Researcher: The target is a DUF2218 domain-containing protein from Alphaproteobacteria: MNPAQSDVATPHASRYLSQLLKHFAHKLPVEMEEGSGRIAFPAGVCSLAAEPDVLHMRVDAVDDAECGRLMNVVERHLVRFAFRETLSVDWRTAAWSTEP

The starting antibody Fv, numbered sequentially along each chain, is: VH: EVQLVESGGGLVQPGGSLRLSCAASGFGDRFPYLHWVRQSPGKGLEWVARIRFGTGAKRYADSVKGRFTISADTSKNTAYLQMNSLRAEDTAIYYCSRVANPNWPSFAYWGQGTLVTVSS VL: DIQMTQSPILLSASVGDRVTITCRASQDIGLALAWYQQRTNGSPRLLIYSASRLASGVPSRFSGSRSGTDFTLTISSLQPEDIADYYCQQDLRFRATFGAGTKVEIK

The two are predicted to dock like this:
């Protein structure tokens, strides 16, 4: 699956967003805006958006293998930051558009 | 079908104001972001502002910050751009545009544009 | 801001020619690059997103590629309807920035 998307239910989406962006900013180009952000990986891009009860994550990569790697990288860091709760991280193939 | 329709453009003197509207129709699902992008002979394509429906979160280009205000009426599926203290360099065709992903600002849908001319 | 340097400014080619347009980002943007077509009196139309992915309804003669911070739009066989201006755009930063454009014409 590439691109891939996961909508993670959590009341702490904004905090996890900030933690993810700050962590990757050490080595990678990162853009952070109010409630959203993007990480430029060598083989792809991760887009993040926080709403009050959900963290939206999207990975787009050069191929399926790299997409799988980036999904795993982002998920492992998210789960590590979420040490006080158990998150359900389910990935699916992402459409370019939320419509038609 | 998906449609974006801009309106409210016109001729205005420097220092004047205009309010642009962007009506969205034909979207089956909610879309989180609506953008304004303008195009002029001098500067080409330039992103102006965005609003996230639901949260009301807003961003502006530095060239318009403090002068322009983006807003939305979610009950009407419509966004607005209030343009104050207009300058000659604001003369452009103003497009509204939509992205499919909350964080992916590739502009998949564009309106027809509305012309704003700022001239004495 | 991330600057997008687009070349050439003007491209004249014959129907059937393979044409390429180049866009360079001033910094690493990963795959966060889109290409747009704009015909005379038209609105921009998304052709390519994520550097190489065709948008819906775009003919397969269009393709995009990336080498580091250099991005290329290729039309494998130029058609008369491809006369237009073409723009690249970085979408890594929320302050989207565009290349200055390439005018493609038939000679």

Modeller: All the structures and outcomes here are computed predictions, not measurements.

Researcher: What does heavy-chain Y109->W do? This CDR-H3 tyrosine only grazes target E99.

Modeller: Predicted affinity decreases, so the starting design remains the parent. The mutant has no reliable modelled pose, which leaves the cause unclear.

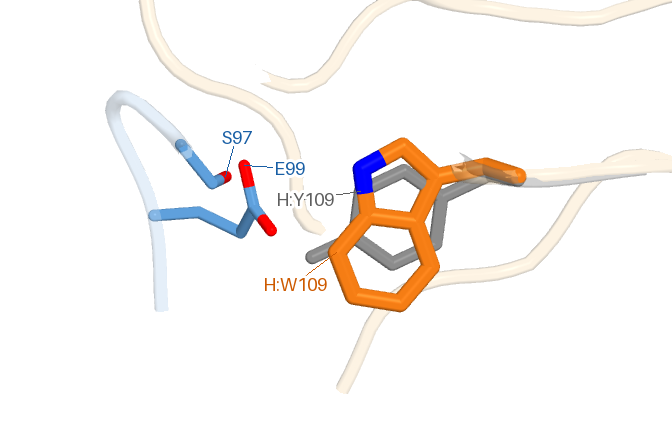
Heavy-chain Y109->W laid onto the parent's pose near target S97 and E99, with the old side chain gray, the new one orange and target residues blue. In every panel, a dashed line is a polar contact in that particular model; the description keeps to bonds found in a majority of the models.

Researcher: What about heavy-chain R52->Y together with N103->V? R52 in CDR-H2 brushes target E51, while N103 in CDR-H3 makes a backbone hydrogen bond to target R38.

Modeller: The pair ranks lower than the parent and is dropped. Its placement on the target is uncertain, and this mutant alone cannot show which mutation is responsible.

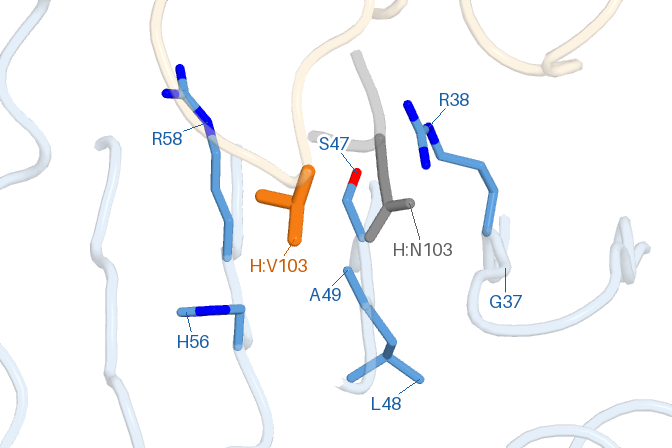
Heavy-chain N103->V with target G37, R38, S47, L48, A49, H56 and R58.

Researcher: Suppose that asparagine, with its backbone bond to target R38, changes alone, as heavy-chain N103->L.

Modeller: Predicted affinity increases, and this mutant becomes the parent. The leucine lies against target S47, L48, A49, H56 and R58, all on strands. A nonpolar side chain probably suits this patch because it can cover the alanine and the carbon-rich parts of its neighbours without burying a polar amide.

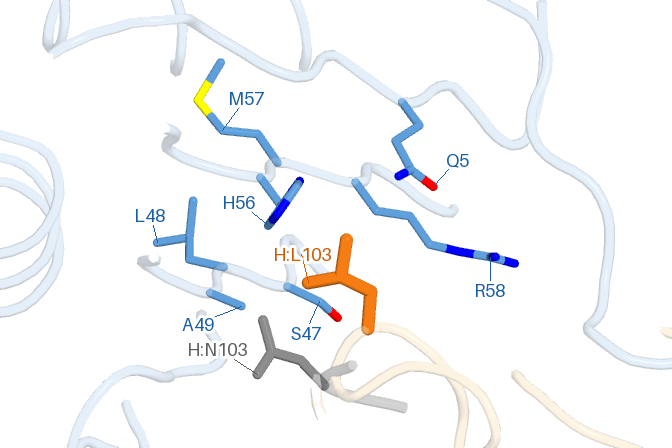
Heavy-chain N103->L among target Q5, S47, L48, A49, H56, M57 and R58.

Researcher: How do light-chain R93->M and F94->L fare together? In CDR-L3, R93 forms a salt bridge with target E31, and F94 rests against target E31 and E33, with a backbone hydrogen bond to E31.

Modeller: The mutant scores below the parent. Both new residues keep the packing, and the backbone bond survives, but methionine cannot form the salt bridge. Elsewhere, light-chain R53 gains a hydrogen bond to the backbone of target M1, and light-chain L31 loses target V62. The missing charge pair is a plausible cause, though the two mutations are not separated.

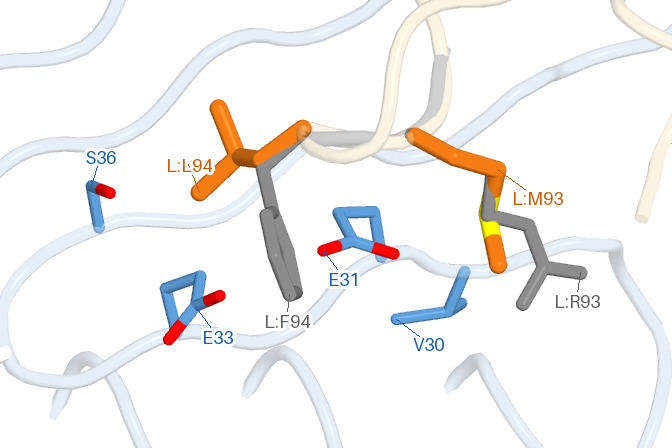
Light-chain R93->M and F94->L beside target V30, E31, E33 and S36.

Researcher: Take light-chain Y49->G with L92->G. The framework tyrosine leans on target W96, and the CDR-L3 leucine on target R38 and A40.

Modeller: Predicted affinity is far lower, and the parent stays. No dependable pose emerges. Glycine removes both packing side chains and loosens the backbone, so the loss could come from either site or both.

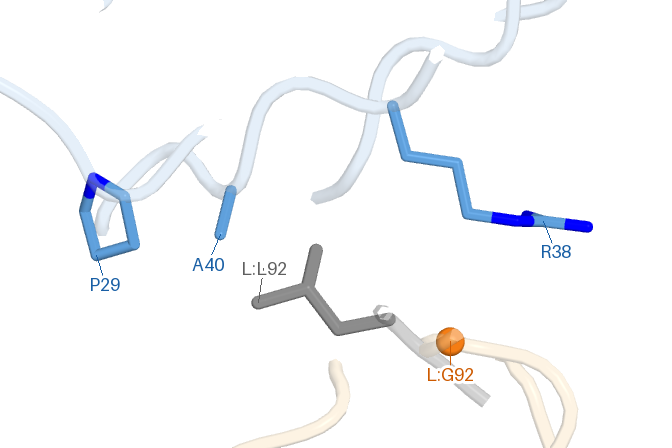
Light-chain L92->G with target P29, R38 and A40.

Researcher: And light-chain A32->V? That CDR-L1 alanine makes only glancing contact with target V45.

Modeller: It ranks far lower than the parent and is discarded. There may be too little room for a branched side chain, but without a trustworthy pose that remains a guess.

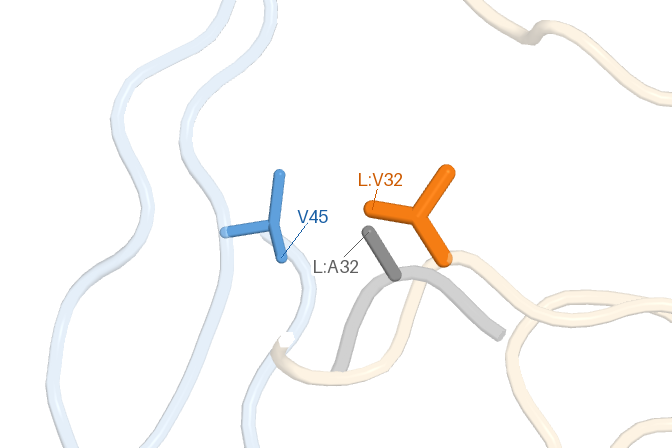
Light-chain A32->V next to target V45.

Researcher: Light-chain D91 in CDR-L3 holds target R38 through a salt bridge and a backbone hydrogen bond. What happens with D91->Q?

Modeller: Predicted affinity decreases, so aspartate stays. Glutamine preserves the backbone bond but loses the salt bridge. This suggests that the target arginine needs a negative partner here, and that polarity alone is a poor substitute.

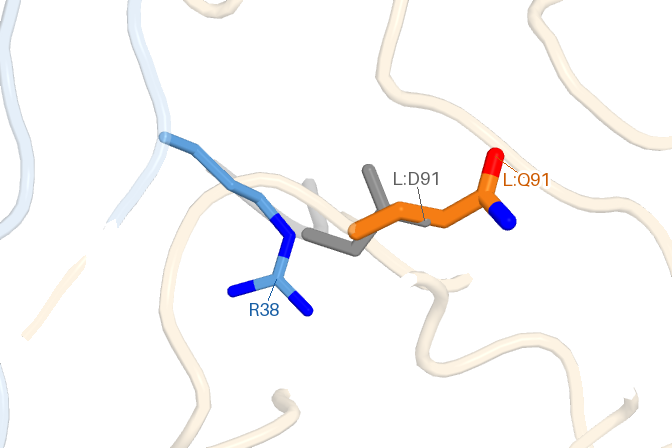
Light-chain D91->Q facing target R38.

Researcher: What about heavy-chain L103->V, where the leucine covers target S47, L48, A49, H56 and R58?

Modeller: It ranks about level with the parent, and leucine is retained. Valine covers the same residues and adds a backbone hydrogen bond to target S47, while heavy-chain R52 gains one to the backbone of target A50. Either aliphatic side chain seems to serve. That points to heavy-chain R52->Y as the likely liability in the earlier pair containing this valine.

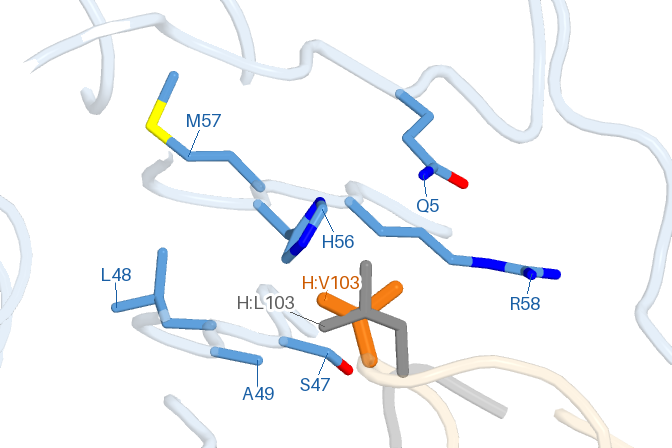
Heavy-chain L103->V among target Q5, S47, L48, A49, H56, M57 and R58.

Researcher: Consider heavy-chain F31->H with light-chain L31->V. The CDR-H1 phenylalanine contacts target H56, and the CDR-L1 leucine contacts target G44, A61 and V62.

Modeller: This mutant scores above the parent, and both mutations are carried forward. The histidine leaves target H56 and just brushes target T98, while the valine sits against target G44, V45 and D60. The shorter valine may fit that surface more closely, or histidine may suit a partly exposed position, but neither can take the credit alone.

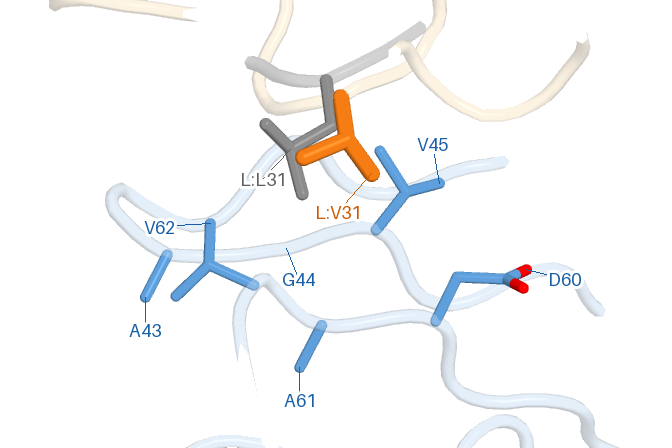
Light-chain L31->V with target A43, G44, V45, D60, A61 and V62.

Researcher: Heavy-chain Y33 in CDR-H1 hydrogen-bonds to target S36. How does Y33->S compare?

Modeller: Predicted affinity is about the same, so the parent keeps tyrosine. Serine finds no consistent contact, and the pose shifts. Heavy-chain R52 now bonds to target S36, light-chain D28 meets target P29, and light-chain V31 loses target D60. These exchanges may roughly cancel.

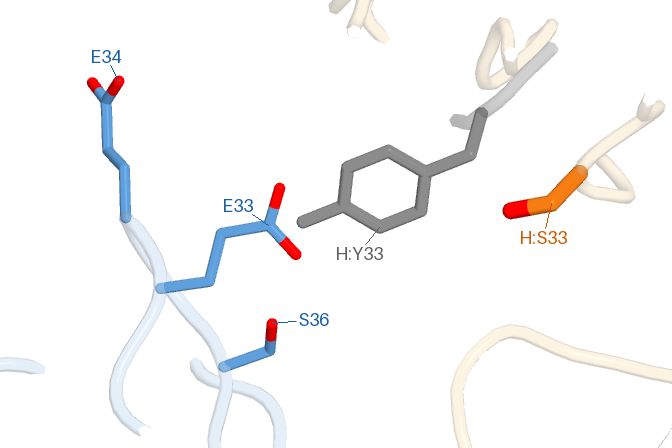
Heavy-chain Y33->S near target E33, E34 and S36.

Researcher: What does heavy-chain P102->L do? The proline, in CDR-H3, rests on target A49.

Modeller: Predicted affinity is higher, making this the new parent. Leucine keeps target A49 and also reaches target E51, while light-chain S56 gains contact with target W96. The longer side chain probably covers more of the strand surface, though removing proline may also let the loop settle differently.

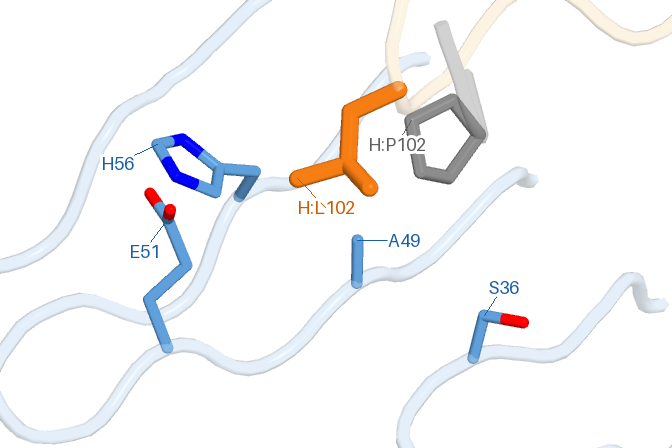
Heavy-chain P102->L with target S36, A49, E51 and H56.

Researcher: And heavy-chain A57->I? This CDR-H2 alanine scarcely reaches target E34.

Modeller: The ranking is essentially unchanged, and alanine stays. Isoleucine does make fuller contact with target E34, but a nonpolar group against a charged loop residue probably offers little.

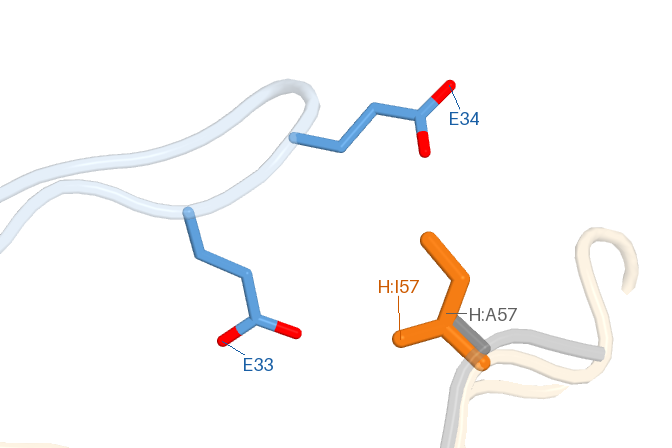
Heavy-chain A57->I beside target E33 and E34.

Researcher: Heavy-chain A108 in CDR-H3 sits against target W96. What follows from A108->D?

Modeller: Predicted affinity decreases sharply, so the mutation is dropped. Aspartate still touches target W96, but light-chain S56 no longer does. The likely cost is placing a carboxylate against the tryptophan's largely nonpolar ring, where it would give up water with little in return.

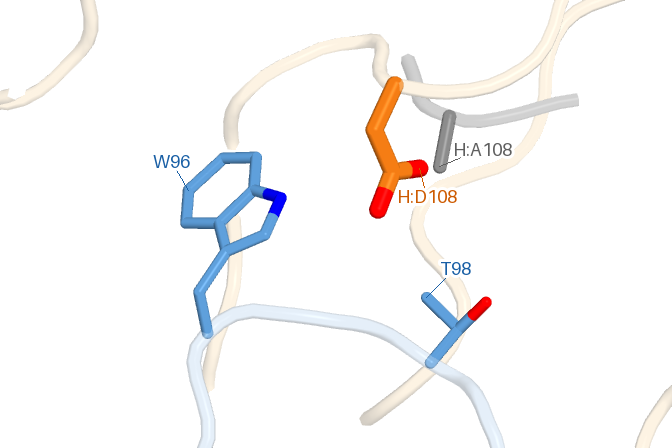
Heavy-chain A108->D with target W96 and T98.

Researcher: How about light-chain G30->Y? The CDR-L1 glycine lightly touches target A40, F41, G44 and V45.

Modeller: That scores below the parent, and glycine remains. Tyrosine only skims target F41 and P42. Meanwhile heavy-chain L103 loses target Q5, heavy-chain P105 loses target R38, and light-chain V31 loses target G44. The bulky ring seems to disturb the surrounding fit.

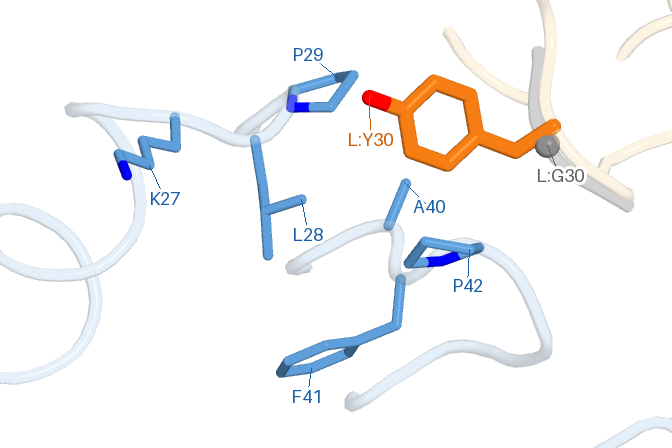
Light-chain G30->Y, with the parent laid onto the new pose, near target K27, L28, P29, A40, F41 and P42.

Researcher: Return to light-chain D91, with its salt bridge and backbone bond to target R38. What does D91->S give?

Modeller: It ranks far lower, leaving the parent in place. Serine loses both interactions and hardly meets target R38, and light-chain S56 loses target W96. Heavy-chain R30 gains a salt bridge with target E99 and heavy-chain Y109 reaches target P100, apparently without compensating. Both neutral replacements argue for the charge, and glutamine may cost less because it keeps the backbone bond.

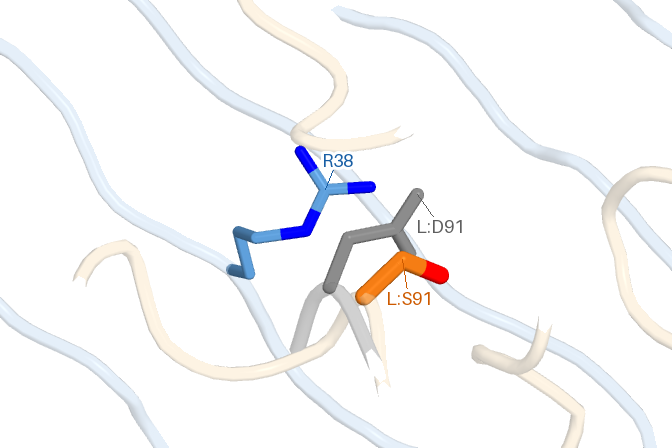
Light-chain D91->S facing target R38.

Researcher: What if heavy-chain A57->I and light-chain G30->Y are combined? In the parent, the alanine grazes target E34, and the glycine grazes target A40, F41, G44 and V45.

Modeller: The combination scores far below the parent, and neither is kept. Isoleucine contacts target E34, and tyrosine lies against target A40, F41 and P42. However, light-chain R66 loses its hydrogen bond to the backbone of target P42, light-chain S56 loses target W96, and light-chain V31 trades target V45 for V62. The single mutants suggest tyrosine is the main burden, though they do not explain the size of the drop.

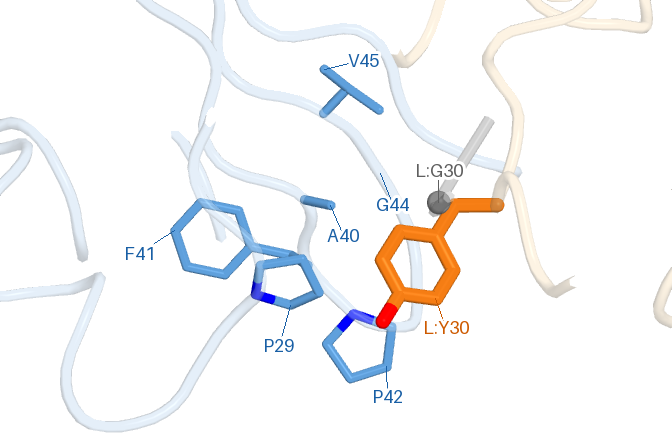
Light-chain G30->Y with target P29, A40, F41, P42, G44 and V45.

Researcher: Which design ranks highest overall?

Modeller: The one carrying heavy-chain F31->H, P102->L and N103->L with light-chain L31->V. Its predicted affinity is far higher than the starting design's, and its modelled interface is moderately confident. Its sequence is: VH: EVQLVESGGGLVQPGGSLRLSCAASGFGDRHPYLHWVRQSPGKGLEWVARIRFGTGAKRYADSVKGRFTISADTSKNTAYLQMNSLRAEDTAIYYCSRVANLLWPSFAYWGQGTLVTVSS VL: DIQMTQSPILLSASVGDRVTITCRASQDIGVALAWYQQRTNGSPRLLIYSASRLASGVPSRFSGSRSGTDFTLTISSLQPEDIADYYCQQDLRFRATFGAGTKVEIK

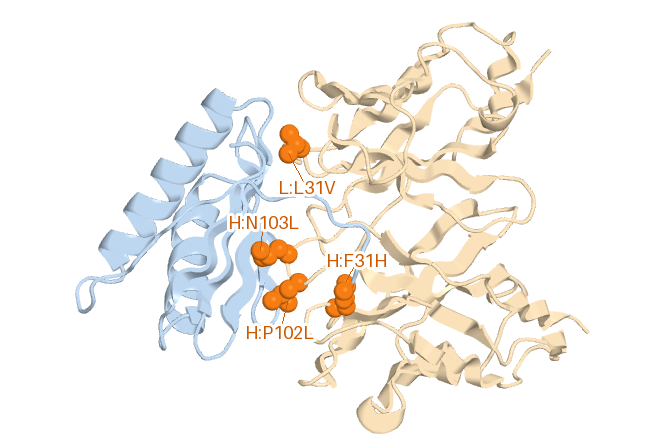
The whole final complex, with the target pale blue, the binder pale orange and side chains that differ from the start as orange spheres.

Researcher: So what does this target want from a binder?

Modeller: The predictions favor aliphatic side chains over the target's strands: leucine at heavy-chain 102 against target A49 and E51, and leucine or valine at heavy-chain 103 against target S47, L48, A49, H56 and R58. They also favor an uncharged, mostly nonpolar setting for target W96, supplied by heavy-chain A100, W104 and A108 and light-chain L46, Y49, A55 and S56. Heavy-chain H31 and light-chain V31 are supported only as a pair.

Charge is favored where it has a partner, most clearly light-chain D91 with target R38, and probably light-chain R93 with target E31. Heavy-chain R50 and R59 also pair with target E33, although no mutant tests them.

The predictions argue against neutralizing light-chain D91, placing an acid at heavy-chain 108, adding bulk at light-chain G30 or A32, and stripping light-chain Y49 and L92 together. Extra contact alone, as at heavy-chain 57, need not raise predicted affinity, so a new side chain should match the local chemistry and preserve the fit around it.